Mutations in an antibody Fv against SsgB

The target was the sporulation-specific cell division protein SsgB from Streptosporangiales.

Target sequence: MSSSGTSITCEVGLQLIVPDRAPVPLVARLDYSVDDPYAIRAAFHVGDDEPVEWIFARELLTVGIIRETGEGDVRIWPSQDGKERMVNIALSSPFGQARFHAQVAPLSEFLHRTYELVPAGQESDYIDIDAEIAEHLS

Starting Fv, numbered sequentially along each chain: VH: QVQLVQSGAEVKKPGASVKVSCKAFGYNFLYSYIHWVRQAPGQGLEWVGWIYPSRGRTNYAQKFQGRVTMTRDTSISTAYMELSRLRSDDTAVYYCAREYNGPKIVAIWGQGTMVTVSS VL: DIQMTQSPSSVSASVGDRVTIACRASESIKNKLNWYQQRPGKAPQLLIYAATNLLSGVPSRFSGSGSGTDFTLTINSLQPEDFATYYCQQFYSDPWTFGGGTKLEIK

Modelled complex:
């Protein structure tokens, strides 16, 4: 937990979908903090390189588990793998697209924990108040 | 398409302030860092700092601490850089640039804003 | 602050030549180095990220190599559009710092 606020961290196993090759298993670290209450930070660990951290709306993941949604460089949509509920995450950059395939259950649990911390509709209560307080006290 | 459009050229006197705008199109403005980089005529590139629009958090190069203020208006997807107490050596083209969410890559640049400081 | 030293500061070359530009960091930056091309009057354009990775649409005559402190940009078989200024940039730590630039001029 950070010294400045409350946060949720979890690791989720998922697969990187590579055209014409077998999917590559990897681990993503998901982070949520009251200091940025609308956002999820997802860090993807592929091989020996440092992880690539993506930031997108918490709501985008919440909706994307249920139905296809997207915003700019991030698109999320549900699918099935047999009886397993799955979610796809496509990320666009100047290098092309990356697509990840993950089970819904761990992501739903992460989201549930974040909503226990900051309920939907209450995110604005946490925006930038520390900076304004510091300015007024100095 | 992803694009950053900056405000027009400015001519200022020493001691004045300038505020340059950078309007973003084609991506979610909140979750990509905006960097400001300047280039004096005939010189190299110099990093000024960044802003994270969602929280309005900033980080400035030490050289500009106390003189630069970076802000944003999320309702119009626009970042601002204000530089105060201008000196002649602040004459430069000022660029805003988007750090792509994820790989920390600055690939999309605004067209640049020429700021000329002369007496 | 991590200082980036770029050499040469300028080079004259002809269309079809091979050019190599060096960049040295004052401490290890692992592979966290980018290469930019800047044509006169234009914003910089990213060519190579993380030392070796070409962006989509960048011609294959450009290549990057190196890690740690020593990095190289190579341009094989120069074309008229390649005459520009090239900058390396580290993104290992704030503040981000750039090399002094290498101006590539037509002979």
């Amino acid at each position: 937990m950070s010294s400045s606020g409350t946060s949720i961290t979890c690791e989720v196993g998922l697969q990187l979908i590579v055209p014409d090759r077998a999917p590559v298993p990897l681990v993503a670290r998901l982070d949520y903090s009251v200091d940025d209450p609308y956002a999820i930070r997802a860090a993807f660990h592929v091989g020996d390189d440092e992880p690539v951290e993506w930031i997108f709306a918490r709501e985008l993941l919440t909706v994307g588990i249920i139905r296809e949604t997207g915003e700019g460089d991030v698109r999320i949509w549900p699918s099935q793998d047999g009886k397993e509920r799955m979610v796809n995450i496509a990320l666009s950059s100047p290098f092309g697209q990356a697509r990840f395939h993950a089970q819904v259950a761990p992501l739903s649990e992460f989201l549930h924990r974040t909503y226990e911390l900051v309920p939907a509709g209450q995110e604005s209560d946490y925006i930038d108040i520390d900076a304004e307080i510091a300015e007024h006290l100095s | 398409q992803v694009q950053l459009v900056q405000s027009g050229a400015e001519v200022k006197k020493p001691g004045a302030s300038v505020k340059v705008s950078c309007k973003a199109f084609g991506y979610n403005f909140l979750y990509s860092y905006i960097h400001w980089v300047r280039q004096a005529p005939g010189q190299g590139l110099e990093w000024v700092g960044w802003i994270y629009p969602s929280r309005g958090r900033t980080n400035y190069a030490q050289k500009f601490q106390g003189r630069v203020t970076m802000t944003r208006d999320t309702s119009i997807s626009t970042a601002y850089m204000e530089l105060s107490r201008l000196r002649s050596d602040d004459t430069a083209v000022y660029y805003c640039a988007r750090e792509y969410n994820g790989p920390k890559i600055v690939a999309i640049w605004g067209q640049g804003t020429m700021v000329t400081v002369s007496s | 602050d991590i200082q980036m030293t770029q050499s040469p500061s300028s080079v004259s070359a002809s269309v079809g030549d091979r050019v190599t530009i060096a960049c040295r960091a004052s401490e290890s930056i692992k592979n966290k180095l980018n290469w930019y091309q800047q044509r006169p009057g234009k914003a910089p354009q990213l060519l190579i990220y993380a030392a070796t990775n070409l962006l989509s649409g960048v011609p294959s005559r450009f290549s990057g190599s190196g890690s740690g402190t020593d990095f190289t940009l190579t341009i094989n078989s120069l074309q008229p559009e390649d005459f520009a200024t090239y900058y390396c940039q580290q993104f290992y730590s704030d503040p981000w710092t750039f090399g002094g630039g290498t101006k590539l001029e037509i002979k």

All structures and outcomes here were predicted rather than measured, and real binding may differ.

Design 1 combined heavy-chain Arg98Lys and Ile105Leu with light-chain Leu55Asp and was a poorer predicted binder than the starting Fv, which remained the baseline. Arg98 had formed a salt bridge with target Asp73, while Ile105 and Leu55 had both rested against target Phe95. The mutant could not be placed reliably, but a carboxylate would plausibly be unwelcome beside that ring.

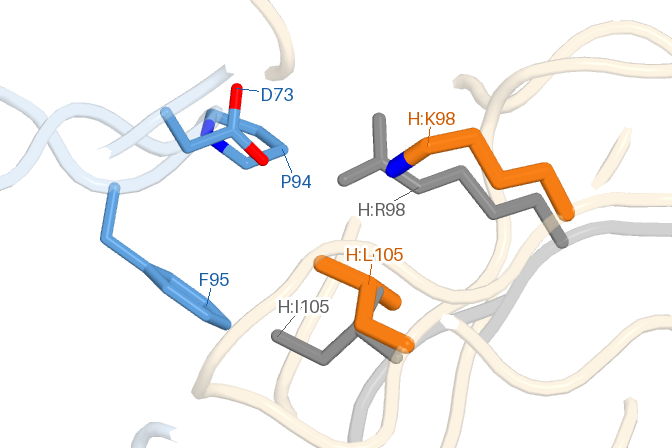
Heavy-chain Ile105Leu and Arg98Lys near target Asp73, Pro94 and Phe95, with old side chains gray, new ones orange and target residues blue. Only one of the repeated predictions is pictured each time, with dashes for its possible hydrogen bonds; the discussion ignores those that don't recur across predictions.

Design 2, heavy-chain Gly26His with light-chain Lys32Ser, was predicted to impair binding. Gly26 had only grazed target Gly72, whereas Lys32 had paired with target Glu50. No clear binding mode emerged, and serine's inability to replace that salt bridge may have contributed.

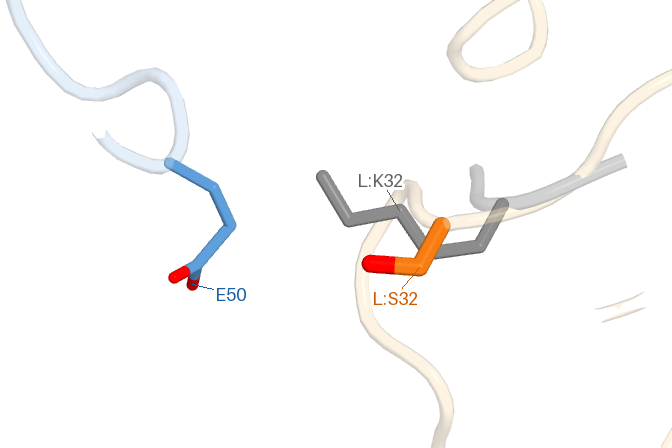
Light-chain Lys32Ser beside target Glu50.

In design 3, heavy-chain Asn28Lys and Ile105Met with light-chain Lys32His were predicted to be deleterious. The original residues had supplied, respectively, a hydrogen bond to target Glu71, packing against target Phe95 and the salt bridge to target Glu50. The new geometry was uncertain, and no mutation could be singled out.

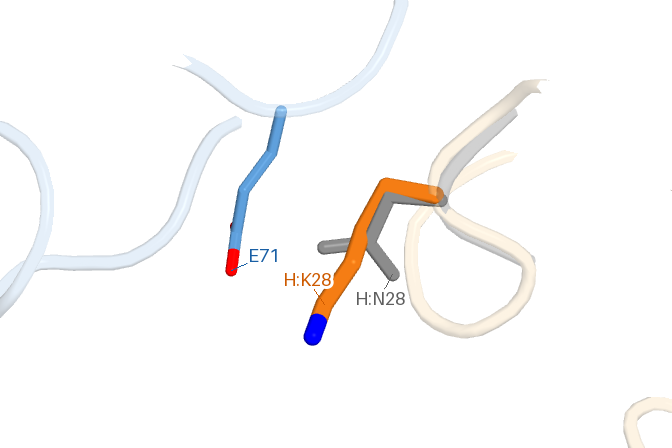
Heavy-chain Asn28Lys beside target Glu71.

Design 4 paired heavy-chain Tyr33Phe with light-chain Leu55Val and was a poorer predicted binder. Tyr33 had lightly touched target Arg41 and Ile55, and Leu55 had covered target Pro94 and Phe95. The shorter valine might not reach that loop, though the complex was too uncertain to tell.

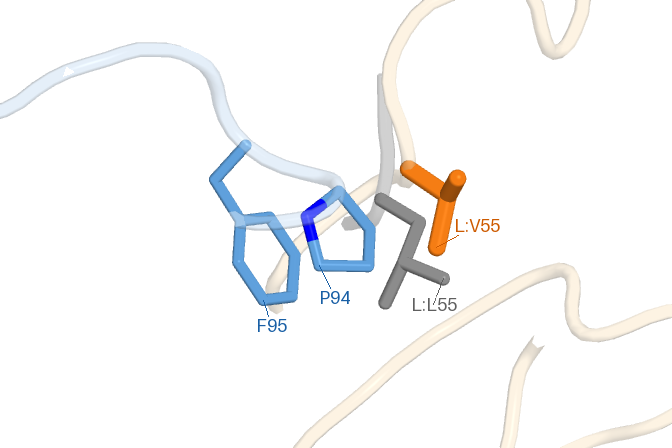
Light-chain Leu55Val near target Pro94 and Phe95.

Heavy-chain Tyr52Lys, alone in design 5, was predicted to impair binding. The tyrosine had hydrogen-bonded to target Asp36 and packed against both it and target Ile55. The mutant had no dependable placement. Lysine could in principle pair with the aspartate, but apparently did not substitute for a ring bearing a hydroxyl.

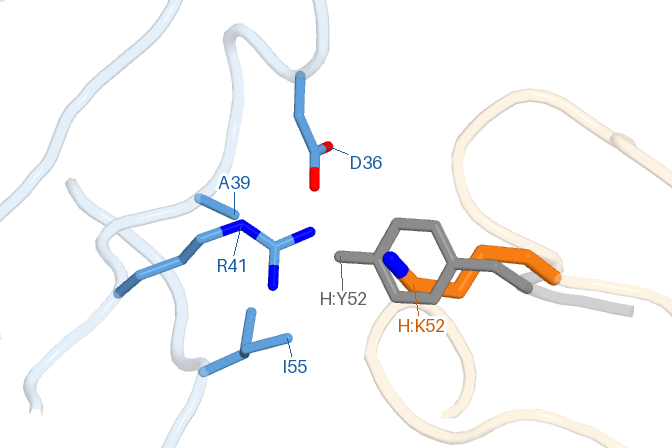
Heavy-chain Tyr52Lys among target Asp36, Ala39, Arg41 and Ile55.

Design 6 paired heavy-chain Pro103Asn and Ile105Pro in CDR-H3 and was a better predicted binder. Pro103 had lain against target Val52 and Trp54, whereas Asn103 only brushed Val52. Pro105 kept the contact with target Phe95, now joined by heavy-chain Tyr100 and Ala107, and heavy-chain Arg72 gained a salt bridge to target Glu132. Moving the proline may have reshaped the loop around the phenylalanine. This design became the baseline.

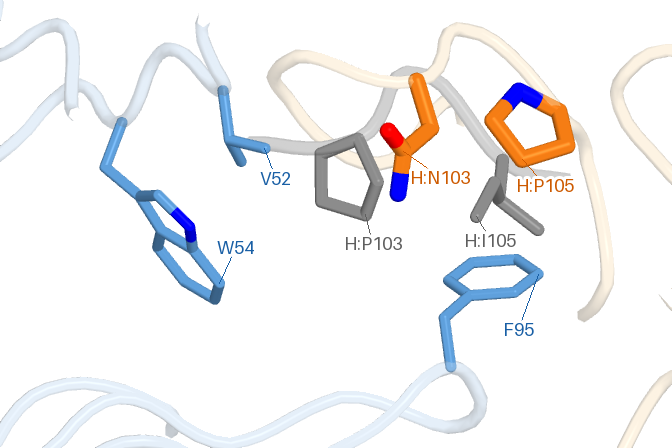
Heavy-chain Pro103Asn and Ile105Pro near target Val52, Trp54 and Phe95.

Design 7, heavy-chain Tyr31Val and Tyr100Lys, was predicted to be strongly deleterious. Tyr31 had covered target Ala39, Ile55, Phe56 and Ala57 and hydrogen-bonded to the backbone of target Tyr38. Tyr100 had lain along target Ser93, Pro94 and Phe95. Removing both rings probably cost substantial packing, though no trustworthy complex was obtained.

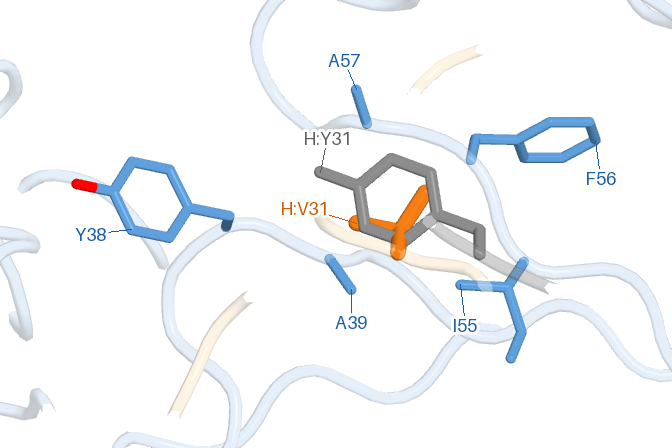
Heavy-chain Tyr31Val among target Tyr38, Ala39, Ile55, Phe56 and Ala57.

Design 8 combined heavy-chain Asn101His with light-chain Lys32Thr and Tyr49Phe and was a much poorer predicted binder. Asn101 had leaned on target Trp54, Lys32 had paired with target Glu50, and framework Tyr49 had met target Phe95. The new contacts were unresolved, leaving the lost charge as just one possible cause.

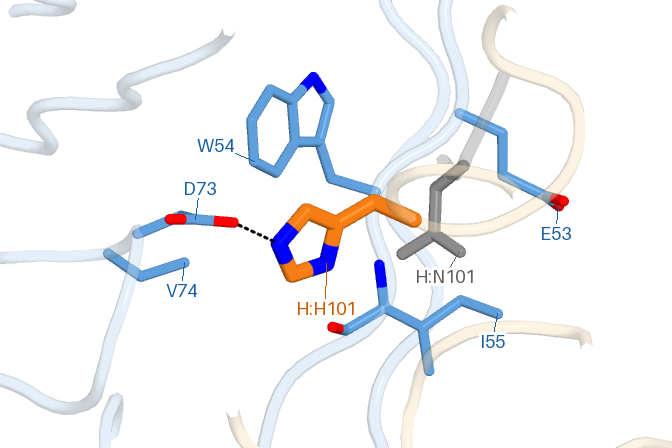
Heavy-chain Asn101His near target Glu53, Trp54 and Ile55.

In design 9, light-chain Leu55Tyr and Ser56Asp were predicted to impair binding. Tyr55 still covered target Pro94 and Phe95, and Asp56 grazed Pro94 as the serine had. Light-chain Tyr49 gained a hydrogen bond to the target Phe95 backbone, while heavy-chain Ala107 lost its packing against target Pro94. These small shifts did not clearly explain the result.

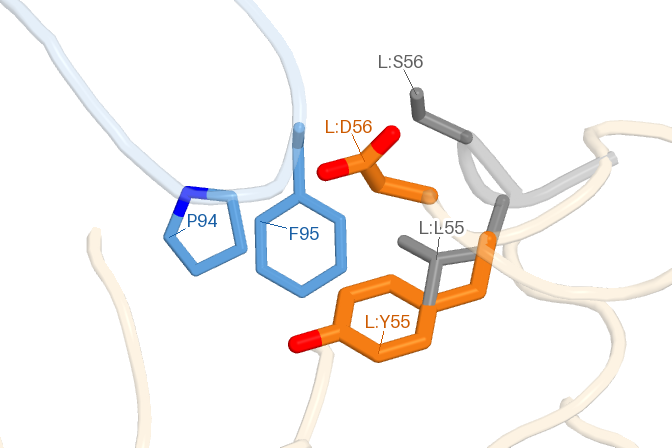
Light-chain Leu55Tyr and Ser56Asp beside target Pro94 and Phe95.

Heavy-chain Tyr31Lys and Gly102Glu made design 10 a much poorer predicted binder. Its placement was unreliable, but both mutations suggested a mismatch. Lysine brought charge to the largely nonpolar patch that Tyr31 had covered, and glutamate put an acid where Gly102 had skimmed target Glu53.

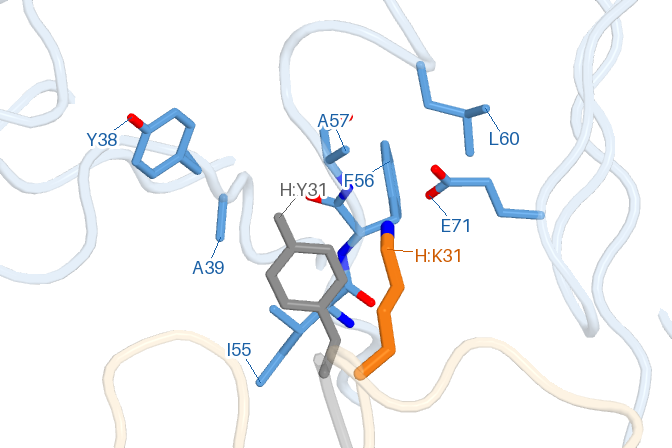
Heavy-chain Tyr31Lys, laid onto the baseline pose, near target Tyr38, Ala39, Ile55, Phe56 and Ala57.

Heavy-chain Tyr31Phe, alone in design 11, was predicted to improve binding. Phenylalanine gave up the hydrogen bond to the target Tyr38 backbone but packed against that residue, while retaining target Ala39, Ile55, Phe56 and Ala57. The patch therefore seemed to favor the ring without its hydroxyl, which is costly to remove from water. The mutation joined the baseline.

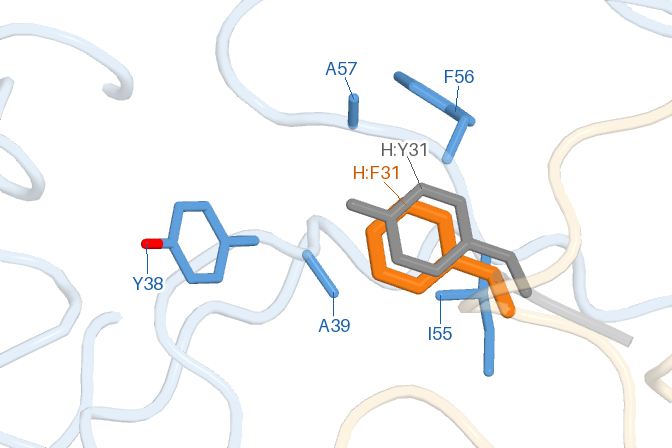
Heavy-chain Tyr31Phe among target Tyr38, Ala39, Ile55, Phe56 and Ala57.

Design 12, heavy-chain Tyr100Ile, was predicted to be deleterious. Tyrosine had spanned target Ser93, Pro94 and Phe95, but isoleucine reached only Phe95, and heavy-chain Ala107 lost its contact with that ring. New bonds from heavy-chain Asn101 to the target Ile55 backbone and from light-chain Lys30 to target Glu50 did not compensate. A broad aromatic face appeared to suit this target loop better than a compact, branched side chain.

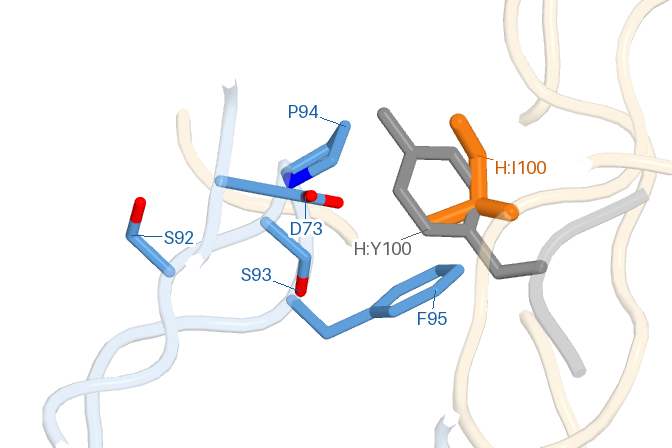
Heavy-chain Tyr100Ile near target Ser93, Pro94 and Phe95.

Design 13 carried heavy-chain Ser54Gly and Gly56Asn in CDR-H2 and was a poorer predicted binder. Ser54 had hydrogen-bonded to target Asp36, whereas glycine only brushed target Asp36 and Ile127. Position 56 made no lasting contact in either form. The missing hydroxyl was a likely cause, although moving a glycine could also have altered the loop.

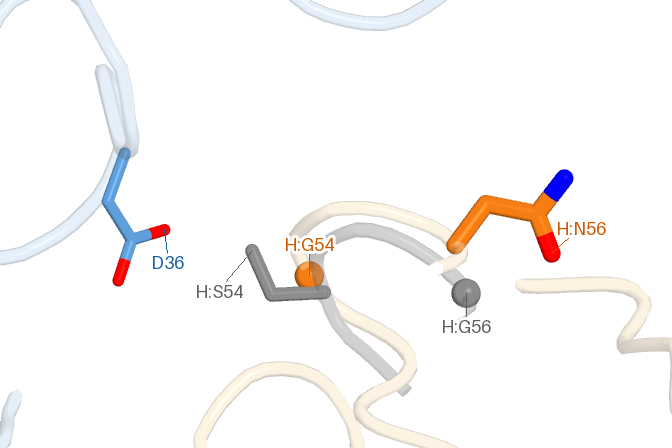
Heavy-chain Ser54Gly and Gly56Asn near target Asp36.

In design 14, heavy-chain Asn101Gly and Lys104Leu with light-chain Phe91Asp were predicted to be beneficial. Gly101 gave up the asparagine's packing against target Trp54 and Ile55, but Leu104 reached target Phe95, where lysine had made no steady contact. Heavy-chain Asn103 now hydrogen-bonded to the backbone of target Pro51 and Glu53. Light-chain position 91 stayed out of steady contact. Added flexibility and nonpolar surface may have helped together, and all three mutations entered the baseline.

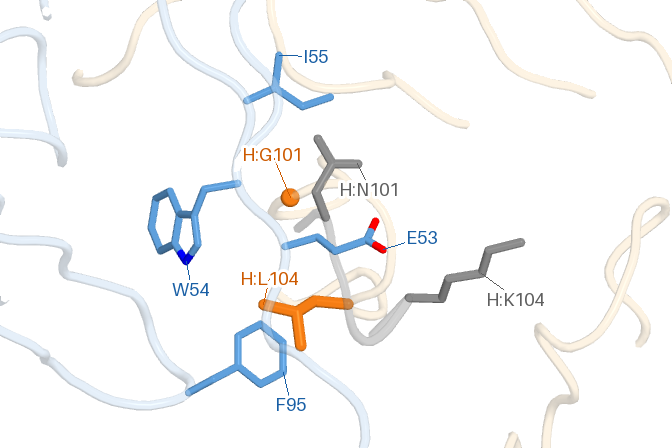
Heavy-chain Asn101Gly and Lys104Leu near target Glu53, Trp54, Ile55 and Phe95.

Design 15, heavy-chain Glu99Gln with light-chain Thr52Ser, was predicted to improve binding and became the baseline. Neither position consistently touched the target before or after, so the effect was presumably indirect. Elsewhere in the heavy chain, Arg55 and Gly102 gained hydrogen bonds to the backbone of target Tyr126 and Glu53, respectively, and Leu104 added packing against target Val52.

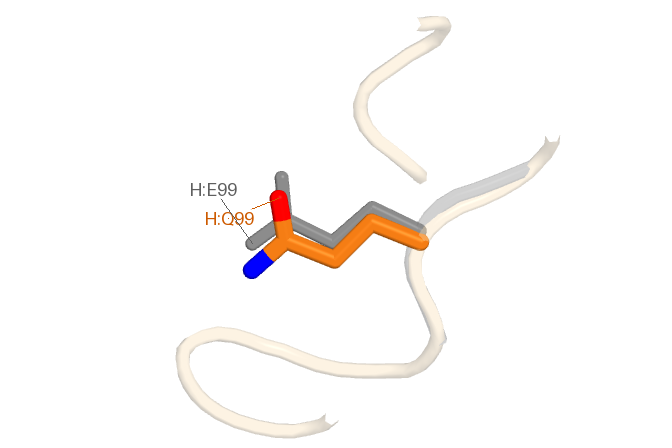
Heavy-chain Glu99Gln, with no target residue close enough to draw.

Design 16 paired heavy-chain Phe31Met with light-chain Leu55Trp and was a much poorer predicted binder. Methionine kept the phenylalanine's partners, but Trp55 held only target Phe95 and lost Pro94. Heavy-chain Ala107 lost both of those residues, and light-chain Leu46 lost Phe95, while heavy-chain Tyr33 gained a hydrogen bond to target Arg41. The bulky indole may have displaced its neighbors, though a cost from methionine could not be excluded.

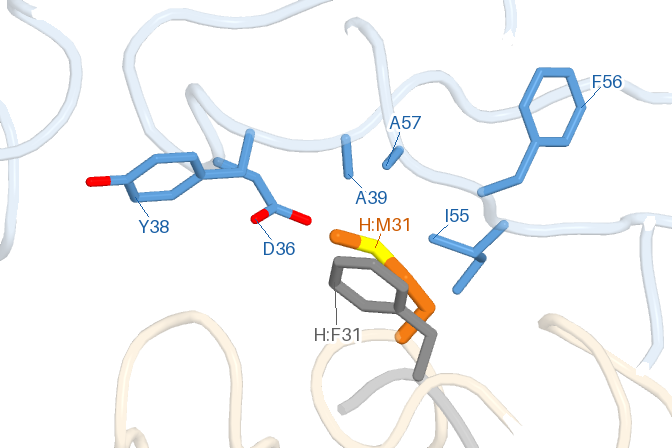
Heavy-chain Phe31Met among target Tyr38, Ala39, Ile55, Phe56 and Ala57.

In design 17, heavy-chain Gly101Arg and Pro105Ala were predicted to impair binding severely. Where glycine had made only glancing contacts, arginine lay along target Val52, Glu53 and Trp54 and hydrogen-bonded to the Glu53 backbone. However, heavy-chain Gly102 lost its own bond to that backbone, and Ala105 scarcely reached target Phe95, against which proline had packed. The loop's shape and fit may have mattered more than the added contacts.

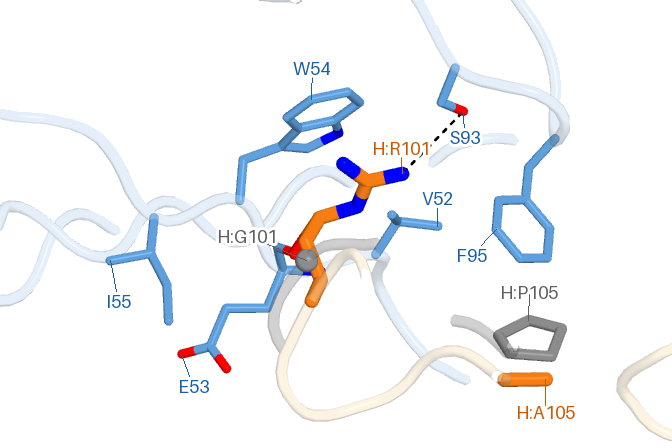
Heavy-chain Gly101Arg and Pro105Ala near target Val52, Glu53, Trp54 and Phe95.

Design 15 was the best overall, a much better predicted binder than the starting Fv, with a confidently modelled interface. It carried heavy-chain Tyr31Phe, Glu99Gln, Asn101Gly, Pro103Asn, Lys104Leu and Ile105Pro, and light-chain Thr52Ser and Phe91Asp.

Final sequence: VH: QVQLVQSGAEVKKPGASVKVSCKAFGYNFLFSYIHWVRQAPGQGLEWVGWIYPSRGRTNYAQKFQGRVTMTRDTSISTAYMELSRLRSDDTAVYYCARQYGGNLPVAIWGQGTMVTVSS VL: DIQMTQSPSSVSASVGDRVTIACRASESIKNKLNWYQQRPGKAPQLLIYAASNLLSGVPSRFSGSGSGTDFTLTINSLQPEDFATYYCQQDYSDPWTFGGGTKLEIK

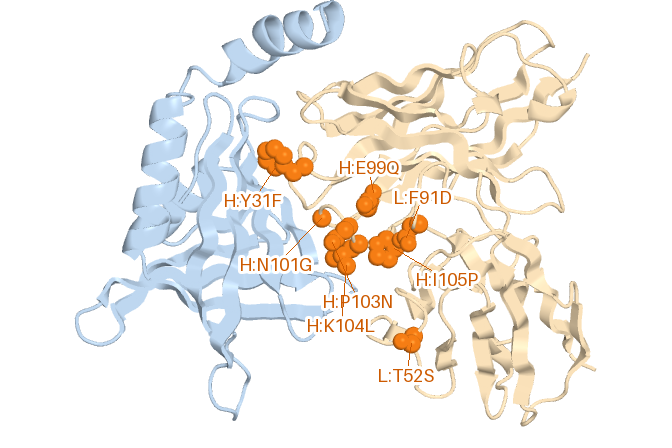
The whole final complex, with the target pale blue, the binder pale orange and side chains that differ from the start as orange spheres.

The predictions favored a close, largely nonpolar enclosure of target Pro94 and Phe95, built from heavy-chain Tyr100, Leu104, Pro105 and Ala107 and light-chain Leu46, Tyr49 and Leu55. Single mutations supported aromatic side chains at three heavy-chain positions: Tyr100 on that loop, Phe31 on the patch around target Ala39 and Ile55, and Tyr52 at target Asp36.

The favored polar contacts included hydrogen bonds from heavy-chain Gly102 and Asn103 to the target backbone around Glu53. Acidic target residues had matching partners: heavy-chain Tyr52 and Ser54 hydroxyls for Asp36, heavy-chain Asn28 for Glu71, heavy-chain Arg98 for Asp73 and light-chain Lys32 for Glu50. Mostly through combined mutations, the predictions argued against removing those partners, putting charge on the nonpolar patches, changing the size of light-chain Leu55, or placing large side chains at heavy-chain positions 101 and 102.